# Minibinder design against a CENP-V/GFA domain-containing protein

The target is a CENP-V/GFA domain-containing protein from Pseudomonadota.

Target sequence: MRGSCLCSRVKYRISGSPRSIVGCHCNQCRKASGHYVAATQVLKSFVELQGIENVTWFQSSETAERGFCKTCGSQLFWRRHGSDYISVMAGTIDGNTGLKMDRQLYPETKGDYYQLPEGELVDQSSLQDQSPDT

Starting binder sequence: GSGVRETIADYEALELIEKHLGPEAAEAAFEASFDDEVAERLGLTPAERRRILLAALRQAGDPDAERYIEYMEAQLAEDEEEDERRRRRSQ

Co-folded model of the target and the binder:
Amino acid sequence: MRGSCLCSRVKYRISGSPRSIVGCHCNQCRKASGHYVAATQVLKSFVELQGIENVTWFQSSETAERGFCKTCGSQLFWRRHGSDYISVMAGTIDGNTGLKMDRQLYPETKGDYYQLPEGELVDQSSLQDQSPDT
Amino acid sequence: GSGVRETIADYEALELIEKHLGPEAAEAAFEASFDDEVAERLGLTPAERRRILLAALRQAGDPDAERYIEYMEAQLAEDEEEDERRRRRSQ
């Protein structure tokens, strides 16, 4: 499974079996994406990366960072300090993913302009400005 | 070069090295470990390249480094076994 940012300065290859895709509608994910986040998750050791010098990490909370391409702005990654896992933005995966989006986090803060995607609704606490684990 | 194999875990280990030992030490570890021209100039095998990165990570002494040390020790064991298999086939 391969992917990249829009300008292709950051390229990655995922080995192994990534998790199903999760939608996250929290306020941070809305601001970061301009909509909501759809992400898979995989072990950090399974993501080969080219162009690391083009990734900027923004500290979005005390324990988490969002990775994006400094040239084209594509949102690519979310990581929590101390975790072995990294979230990868599903829209940056090339072609067909073979994955299903089957859970929605923070449905209570979704934008009013779209219908919630299908999947299990995960009712989490209203810590709206924290970066949820995607 | 030889297909670059850096993972996100490798880059996070380098961040810990930089945090504790400074940017020059992190760059030296990166070059020895992942720059094929440097490795060829210094005559480093894949196992020796991993040992350099692992030694720098241990020297950094960060409590969060243990999971990267375990990951890298597993990779080193595979590299040592592969180097030994290549040596036997060339005899």

All structures and binding effects described here come from computational prediction, not from laboratory measurement.

## 1. Glu6 to Leu and Glu12 to Met

Changing the binder's Glu6 to Leu and Glu12 to Met decreases predicted affinity sharply. In the starting binder, loop residue Glu6 forms a backbone hydrogen bond with target Leu49, while Glu12, in helix 1, forms salt bridges with target Lys44 and Arg79. The variant cannot be placed reliably on the target. Methionine's lack of charge is a plausible cause, though either substitution could contribute. The starting binder remains the working design.

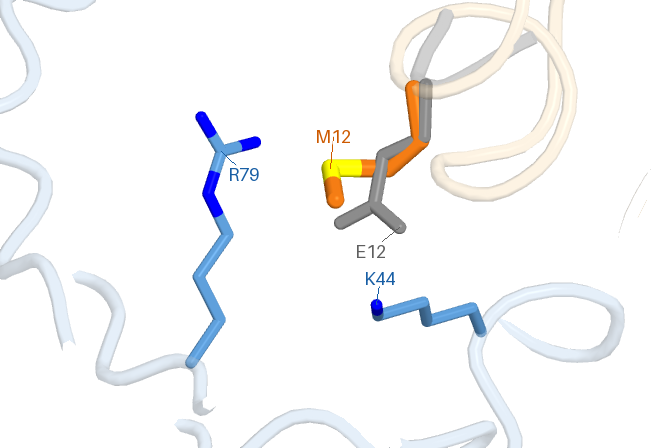
Binder Glu12 to Met beside target Lys44 and Arg79, with the old side chain in gray, the new one in orange and target residues in blue. These views use one predicted model apiece and draw its polar contacts as dashes; a bond that most other predictions lack is treated as absent in the text.

## 2. Glu12 to Gln

With binder Glu12 to Gln alone, predicted affinity again decreases steeply, and no dependable binding arrangement emerges. Glutamine is about the size of glutamate and can form hydrogen bonds, but it is neutral. This suggests that the negative charge is what matters between target Lys44 and Arg79. Glu12 stays.

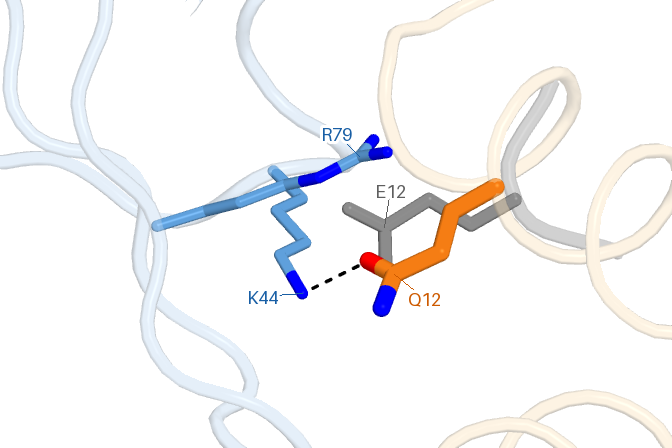
Binder Glu12 to Gln, with target Lys44 and Arg79.

## 3. Glu6 to Trp

Substituting binder Glu6 to Trp increases predicted affinity. Like the glutamate, Trp6 engages target Leu49 only through a backbone hydrogen bond, so its own contacts do not explain the gain. Nearby, however, binder Ile8 now rests against Leu49, and binder Tyr11 gains a hydrogen bond to that residue's backbone. Tryptophan may help indirectly by adjusting how this segment sits. The variant becomes the working design.

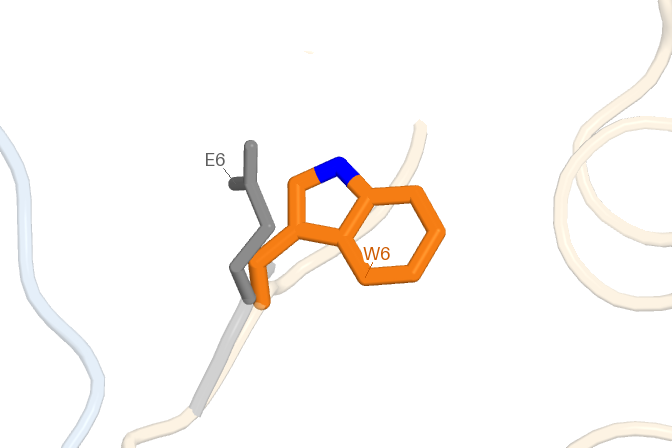
Binder Glu6 to Trp, with no target residue near enough to draw.

## 4. Val4 to Gln

Binder Val4 to Gln leaves predicted affinity essentially unchanged. Neither side chain makes a lasting contact with the target from this loop position, which probably explains why a polar residue serves as well as a hydrophobic one. The working design keeps Val4.

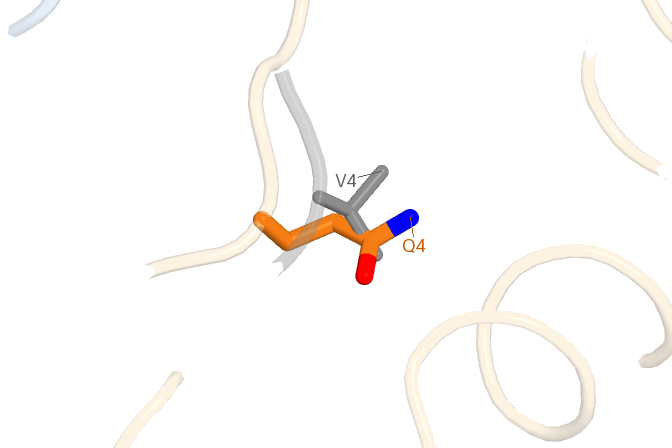
Binder Val4 to Gln, with no target residue within drawing range.

## 5. Glu15 to Leu and Arg67 to Lys

When binder Glu15 to Leu is paired with Arg67 to Lys, predicted affinity decreases greatly. In helix 1, Glu15 forms a salt bridge with target Arg79, whereas leucine only grazes target Trp57, Glu65 and Arg79. In helix 5, Lys67 retains arginine's salt bridge with target Asp84 and hydrogen bond to the backbone of target Gly82, but loses the packing against Gly82. Binder Ala9 also loses contact with target Lys44 and Ser45. The missing salt bridge seems the likelier cause, but is not isolated. Neither substitution is kept.

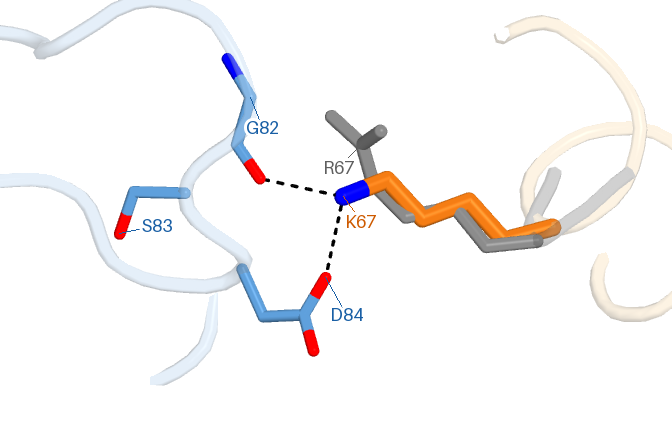
Binder Arg67 to Lys, with target Gly82, Ser83 and Asp84.

## 6. Thr7 to Met and Ile8 to Trp

Together, binder Thr7 to Met and Ile8 to Trp cause a large decrease in predicted affinity. Loop residue Thr7 lies against target Ser45 and Val47. Ile8, in helix 1, nestles among target Lys44, Val47, Leu49, Phe77 and Ile86, and shares a backbone hydrogen bond with Val47. Tryptophan may be too bulky for this mostly hydrophobic pocket, but the modelled complex is too uncertain to show it. Both substitutions are dropped.

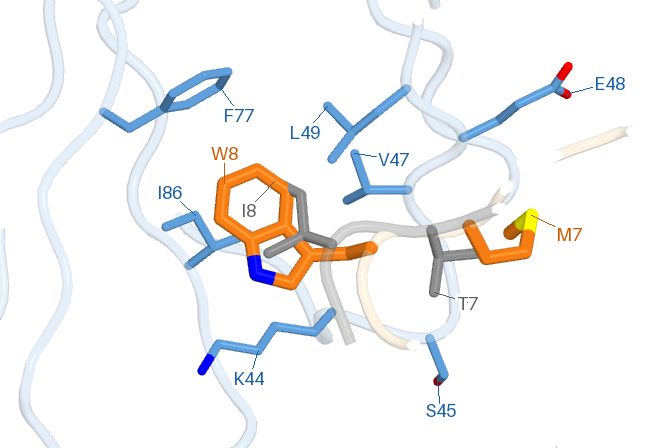
Binder Ile8 to Trp and Thr7 to Met, with target residues including Ser45, Val47, Phe77 and Ile86.

## 7. Tyr11 to Val and Glu15 to Asn

This variant changes binder Tyr11 to Val and Glu15 to Asn, both in helix 1, and predicted affinity decreases strongly. Tyrosine touches target Leu49 and Ile52 and hydrogen bonds to the Leu49 backbone, while the short valine reaches only Ile52. Neutral Asn15 trades the salt bridge for faint contact with target Glu65 and Arg79. New packing by binder Trp6, Ile8 and Glu12 apparently cannot offset these losses. The working design is unchanged.

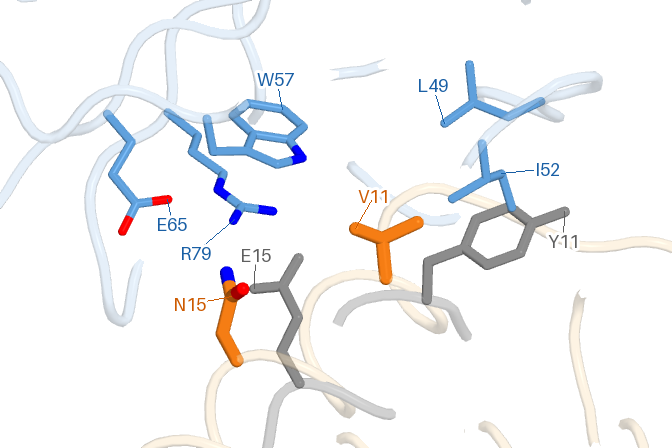
Binder Tyr11 to Val and Glu15 to Asn, with target Leu49, Ile52, Trp57, Glu65 and Arg79.

## 8. Ile17 to Val and Phe30 to Lys

Combining binder Ile17 to Val with Phe30 to Lys increases predicted affinity. Position 17, in helix 1, has no persistent target contact before or after. Phe30, in helix 2, only brushes target Ile52, and lysine finds no stable partner on the target. The contacts do not account for the gain, and neither substitution can be credited alone. Both enter the working design.

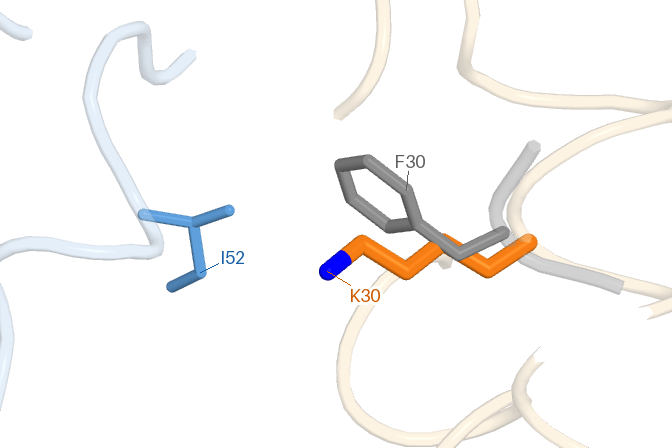
Binder Phe30 to Lys, with target Ile52.

## 9. Glu15 to Arg and Arg67 to Gln

With binder Glu15 to Arg and Arg67 to Gln, predicted affinity decreases sharply. Arg15 forms a new salt bridge with target Glu65, but puts a positive charge beside target Arg79, glutamate's former partner. Gln67 still hydrogen bonds to the backbone of target Gly82, yet loses the packing there and the salt bridge with target Asp84. The new ion pair seems a poor exchange for the original ones, and the variant is set aside.

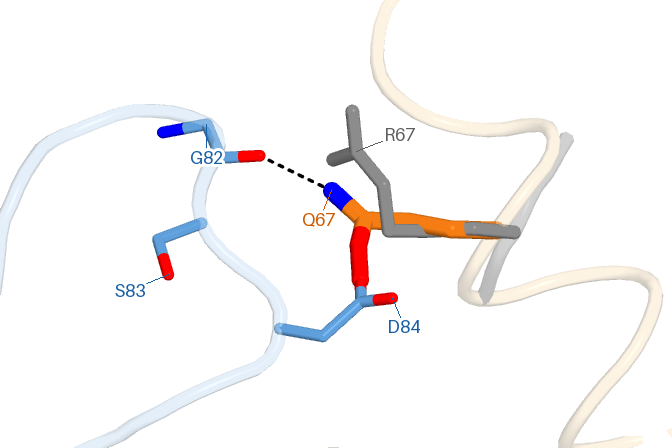
Binder Arg67 to Gln, with target Gly82, Ser83 and Asp84.

## 10. Ile8 to Arg and Glu15 to Tyr

Binder Ile8 to Arg plus Glu15 to Tyr greatly decreases predicted affinity and leaves the binder's placement unresolved. Arginine would bring a charge into isoleucine's largely nonpolar pocket, and tyrosine cannot replace the salt bridge with target Arg79. Either could be responsible, and neither is carried forward.

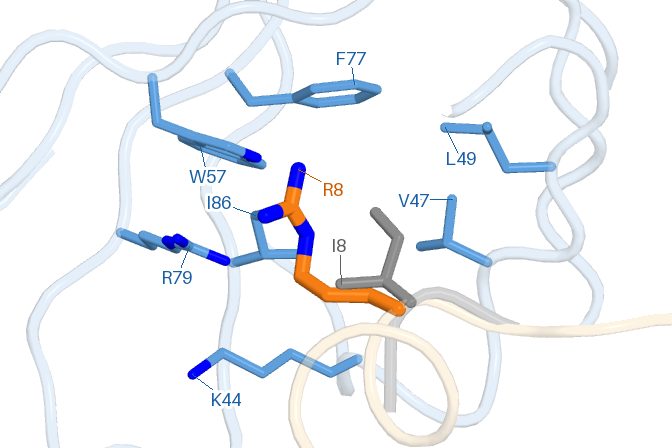
Binder Ile8 to Arg, overlaid on the working design's pose, with target residues including Val47, Leu49, Phe77 and Ile86.

## 11. Tyr11 to Lys and Glu15 to Leu

After binder Tyr11 to Lys and Glu15 to Leu, predicted affinity decreases steeply, and the prediction yields no trustworthy complex. Lysine lacks the aromatic ring that covers target Leu49 and Ile52, and leucine offers target Arg79 no opposite charge. Helix 1 probably loses its hold on consecutive turns. The working design retains Tyr11 and Glu15.

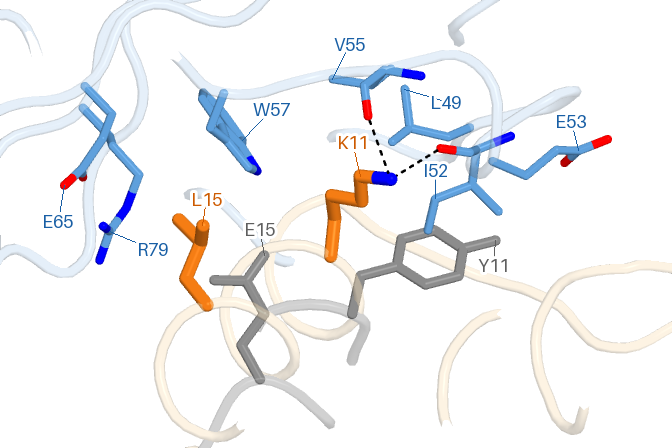
Binder Tyr11 to Lys and Glu15 to Leu, with target residues including Leu49, Ile52, Glu65 and Arg79.

## 12. Tyr68 to Leu and Tyr71 to Leu

In the binder's helix 5, Tyr68 to Leu and Tyr71 to Leu together increase predicted affinity. Position 68 gives up only a marginal contact with target Lys44. Tyr71 rests on target Ser45 alone, whereas Leu71 fits against target Leu43, Lys44, Ser45 and Asp84. Binder Gln75 also comes to touch Ser45. The smaller side chains may let the helix sit more snugly, although their separate effects are unknown. Both join the working design.

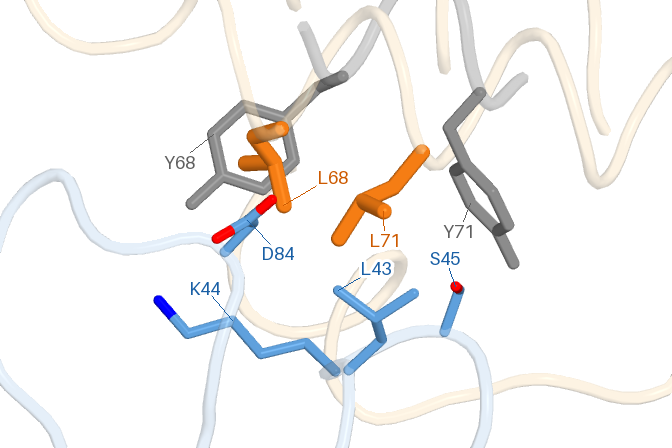
Binder Tyr71 to Leu and Tyr68 to Leu, with target Leu43, Lys44, Ser45 and Asp84.

## 13. Ile8 to Phe and Glu15 to Lys

Changing binder Ile8 to Phe and Glu15 to Lys brings a large decrease in predicted affinity. Phenylalanine keeps isoleucine's partners and also reaches target Trp57, so the pocket appears able to hold a ring. Lys15, however, replaces attraction to target Arg79 with a nearby like charge. Binder Tyr11 loses its hydrogen bond to target Leu49, and binder Leu71 its contact with target Lys44. Charge reversal is the more obvious suspect, but phenylalanine may contribute. Neither is adopted.

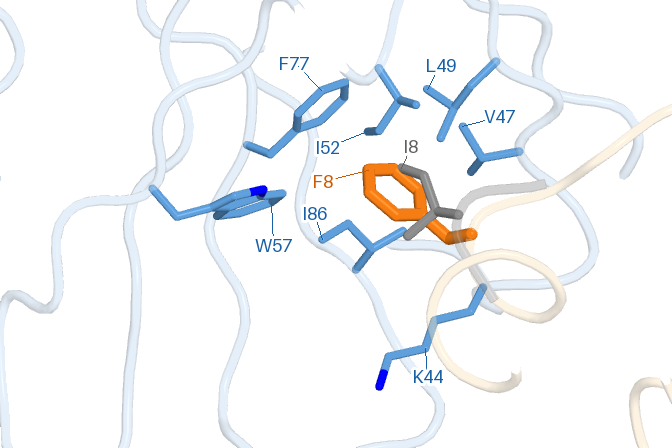
Binder Ile8 to Phe, with target residues including Val47, Leu49, Trp57, Phe77 and Ile86.

## 14. Ala9 to Gln

On its own, binder Ala9 to Gln decreases predicted affinity strongly. Both side chains lie against target Lys44 and Ser45 from helix 1, but with glutamine present, binder Leu71 loses contact with target Leu43 and Lys44. A longer side chain here may crowd the spot where helix 5 meets the target. Ala9 stays.

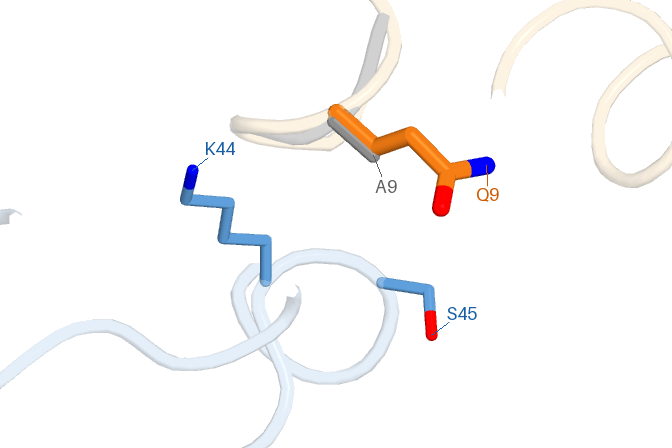
Binder Ala9 to Gln, with target Lys44 and Ser45.

## 15. Arg5 to Lys

With binder Arg5 to Lys, predicted affinity holds about steady. Either residue leans against target Glu48 from the loop, and their shared length and positive charge presumably make them interchangeable here. The working design keeps Arg5.

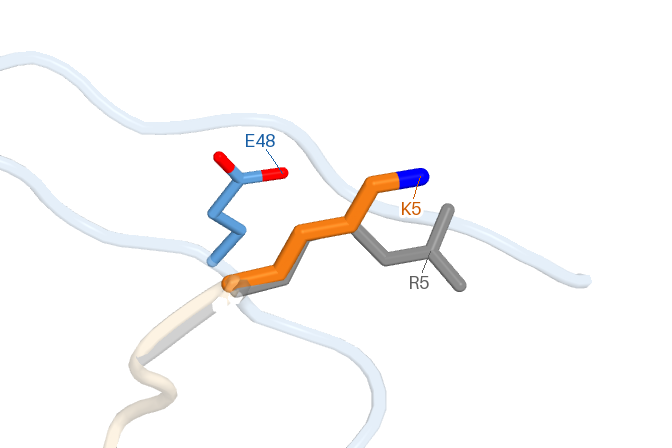
Binder Arg5 to Lys, with target Glu48.

## 16. Glu15 to Trp

The single binder substitution Glu15 to Trp decreases predicted affinity greatly. Tryptophan lies against target Trp57 and Arg79 and removes the like-charge pairing with target Glu65, but forfeits the salt bridge with Arg79. Binder Glu12 also loses its bridge to Arg79, and binder Tyr11 its hydrogen bond to target Leu49. Aromatic packing seems unable to replace this polar network, consistent with the other variants that remove the charge at position 15. Glu15 is retained.

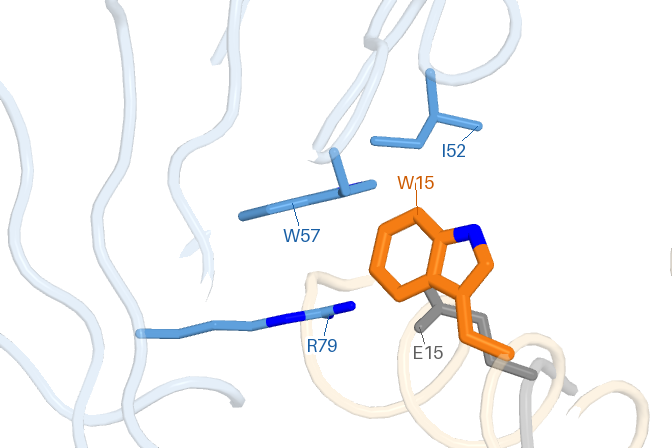
Binder Glu15 to Trp, with target Ile52, Trp57 and Arg79.

## 17. Ala9 to Tyr and Tyr11 to Val

When binder Ala9 to Tyr accompanies Tyr11 to Val, predicted affinity decreases sharply. Tyr9 still touches target Lys44 and Ser45, while Val11 contacts target Ile52 and Trp57 but loses Leu49. The binder shifts: its Thr7 leaves target Ser45 and Val47, and its Ile8 loses the backbone hydrogen bond with Val47. Despite new contacts elsewhere, added bulk at position 9 and a shorter side chain at 11 may together unseat helix 1. The variant is not kept.

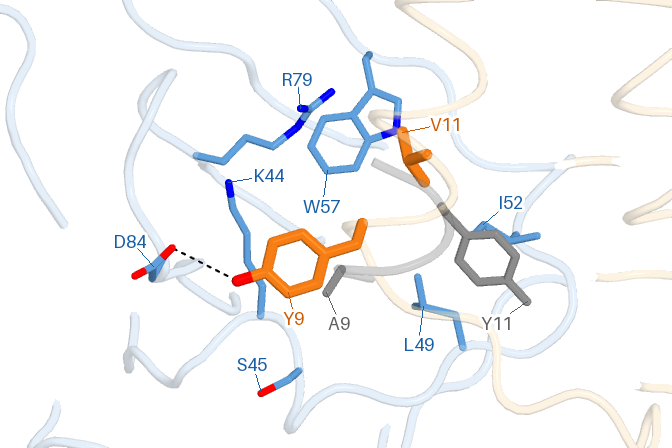
Binder Tyr11 to Val and Ala9 to Tyr, with target residues including Lys44, Ser45, Leu49, Ile52 and Trp57.

## The final design and what the target favors

The best design overall is variant 12, carrying Glu6 to Trp, Ile17 to Val, Phe30 to Lys, Tyr68 to Leu and Tyr71 to Leu. Relative to the starting binder, its predicted affinity increases greatly.

Final binder sequence: GSGVRWTIADYEALELVEKHLGPEAAEAAKEASFDDEVAERLGLTPAERRRILLAALRQAGDPDAERLIELMEAQLAEDEEEDERRRRRSQ

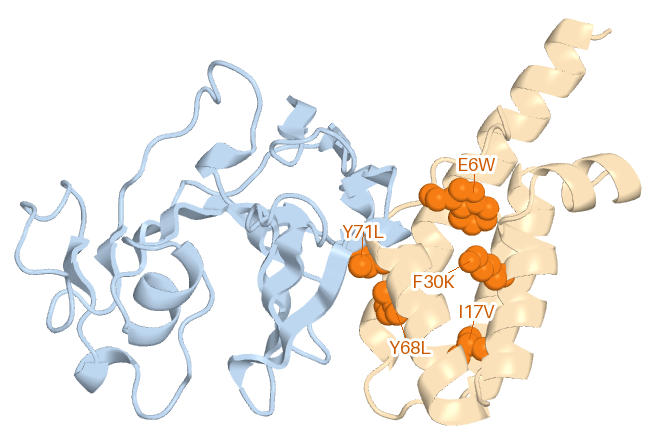
The final complex, with the target in pale blue, the binder in pale orange and side chains that differ from the start as orange spheres.

The predictions favor an interface built on the binder's helix 1 and the loop before it, with backbone hydrogen bonds from Trp6 and Ile8 to target Leu49 and Val47. They favor hydrophobic isoleucine at position 8, small alanine at 9, and tyrosine at 11 for both packing and hydrogen bonding. Glutamates at 12 and 15 complement the target's positive patch of Lys44 and Arg79. In helix 5, they favor Arg67 opposite target Asp84, and leucines over tyrosines at 68 and 71, although these positions are changed only in pairs. Binder positions 4 and 5 tolerate the substitutions tried.

The predictions argue most directly against removing the negative charge at binder position 12 or 15, or enlarging Ala9. Paired substitutions also suggest avoiding bulky or charged residues at 8 and loss of the tyrosine at 11, even when new contacts appear in exchange.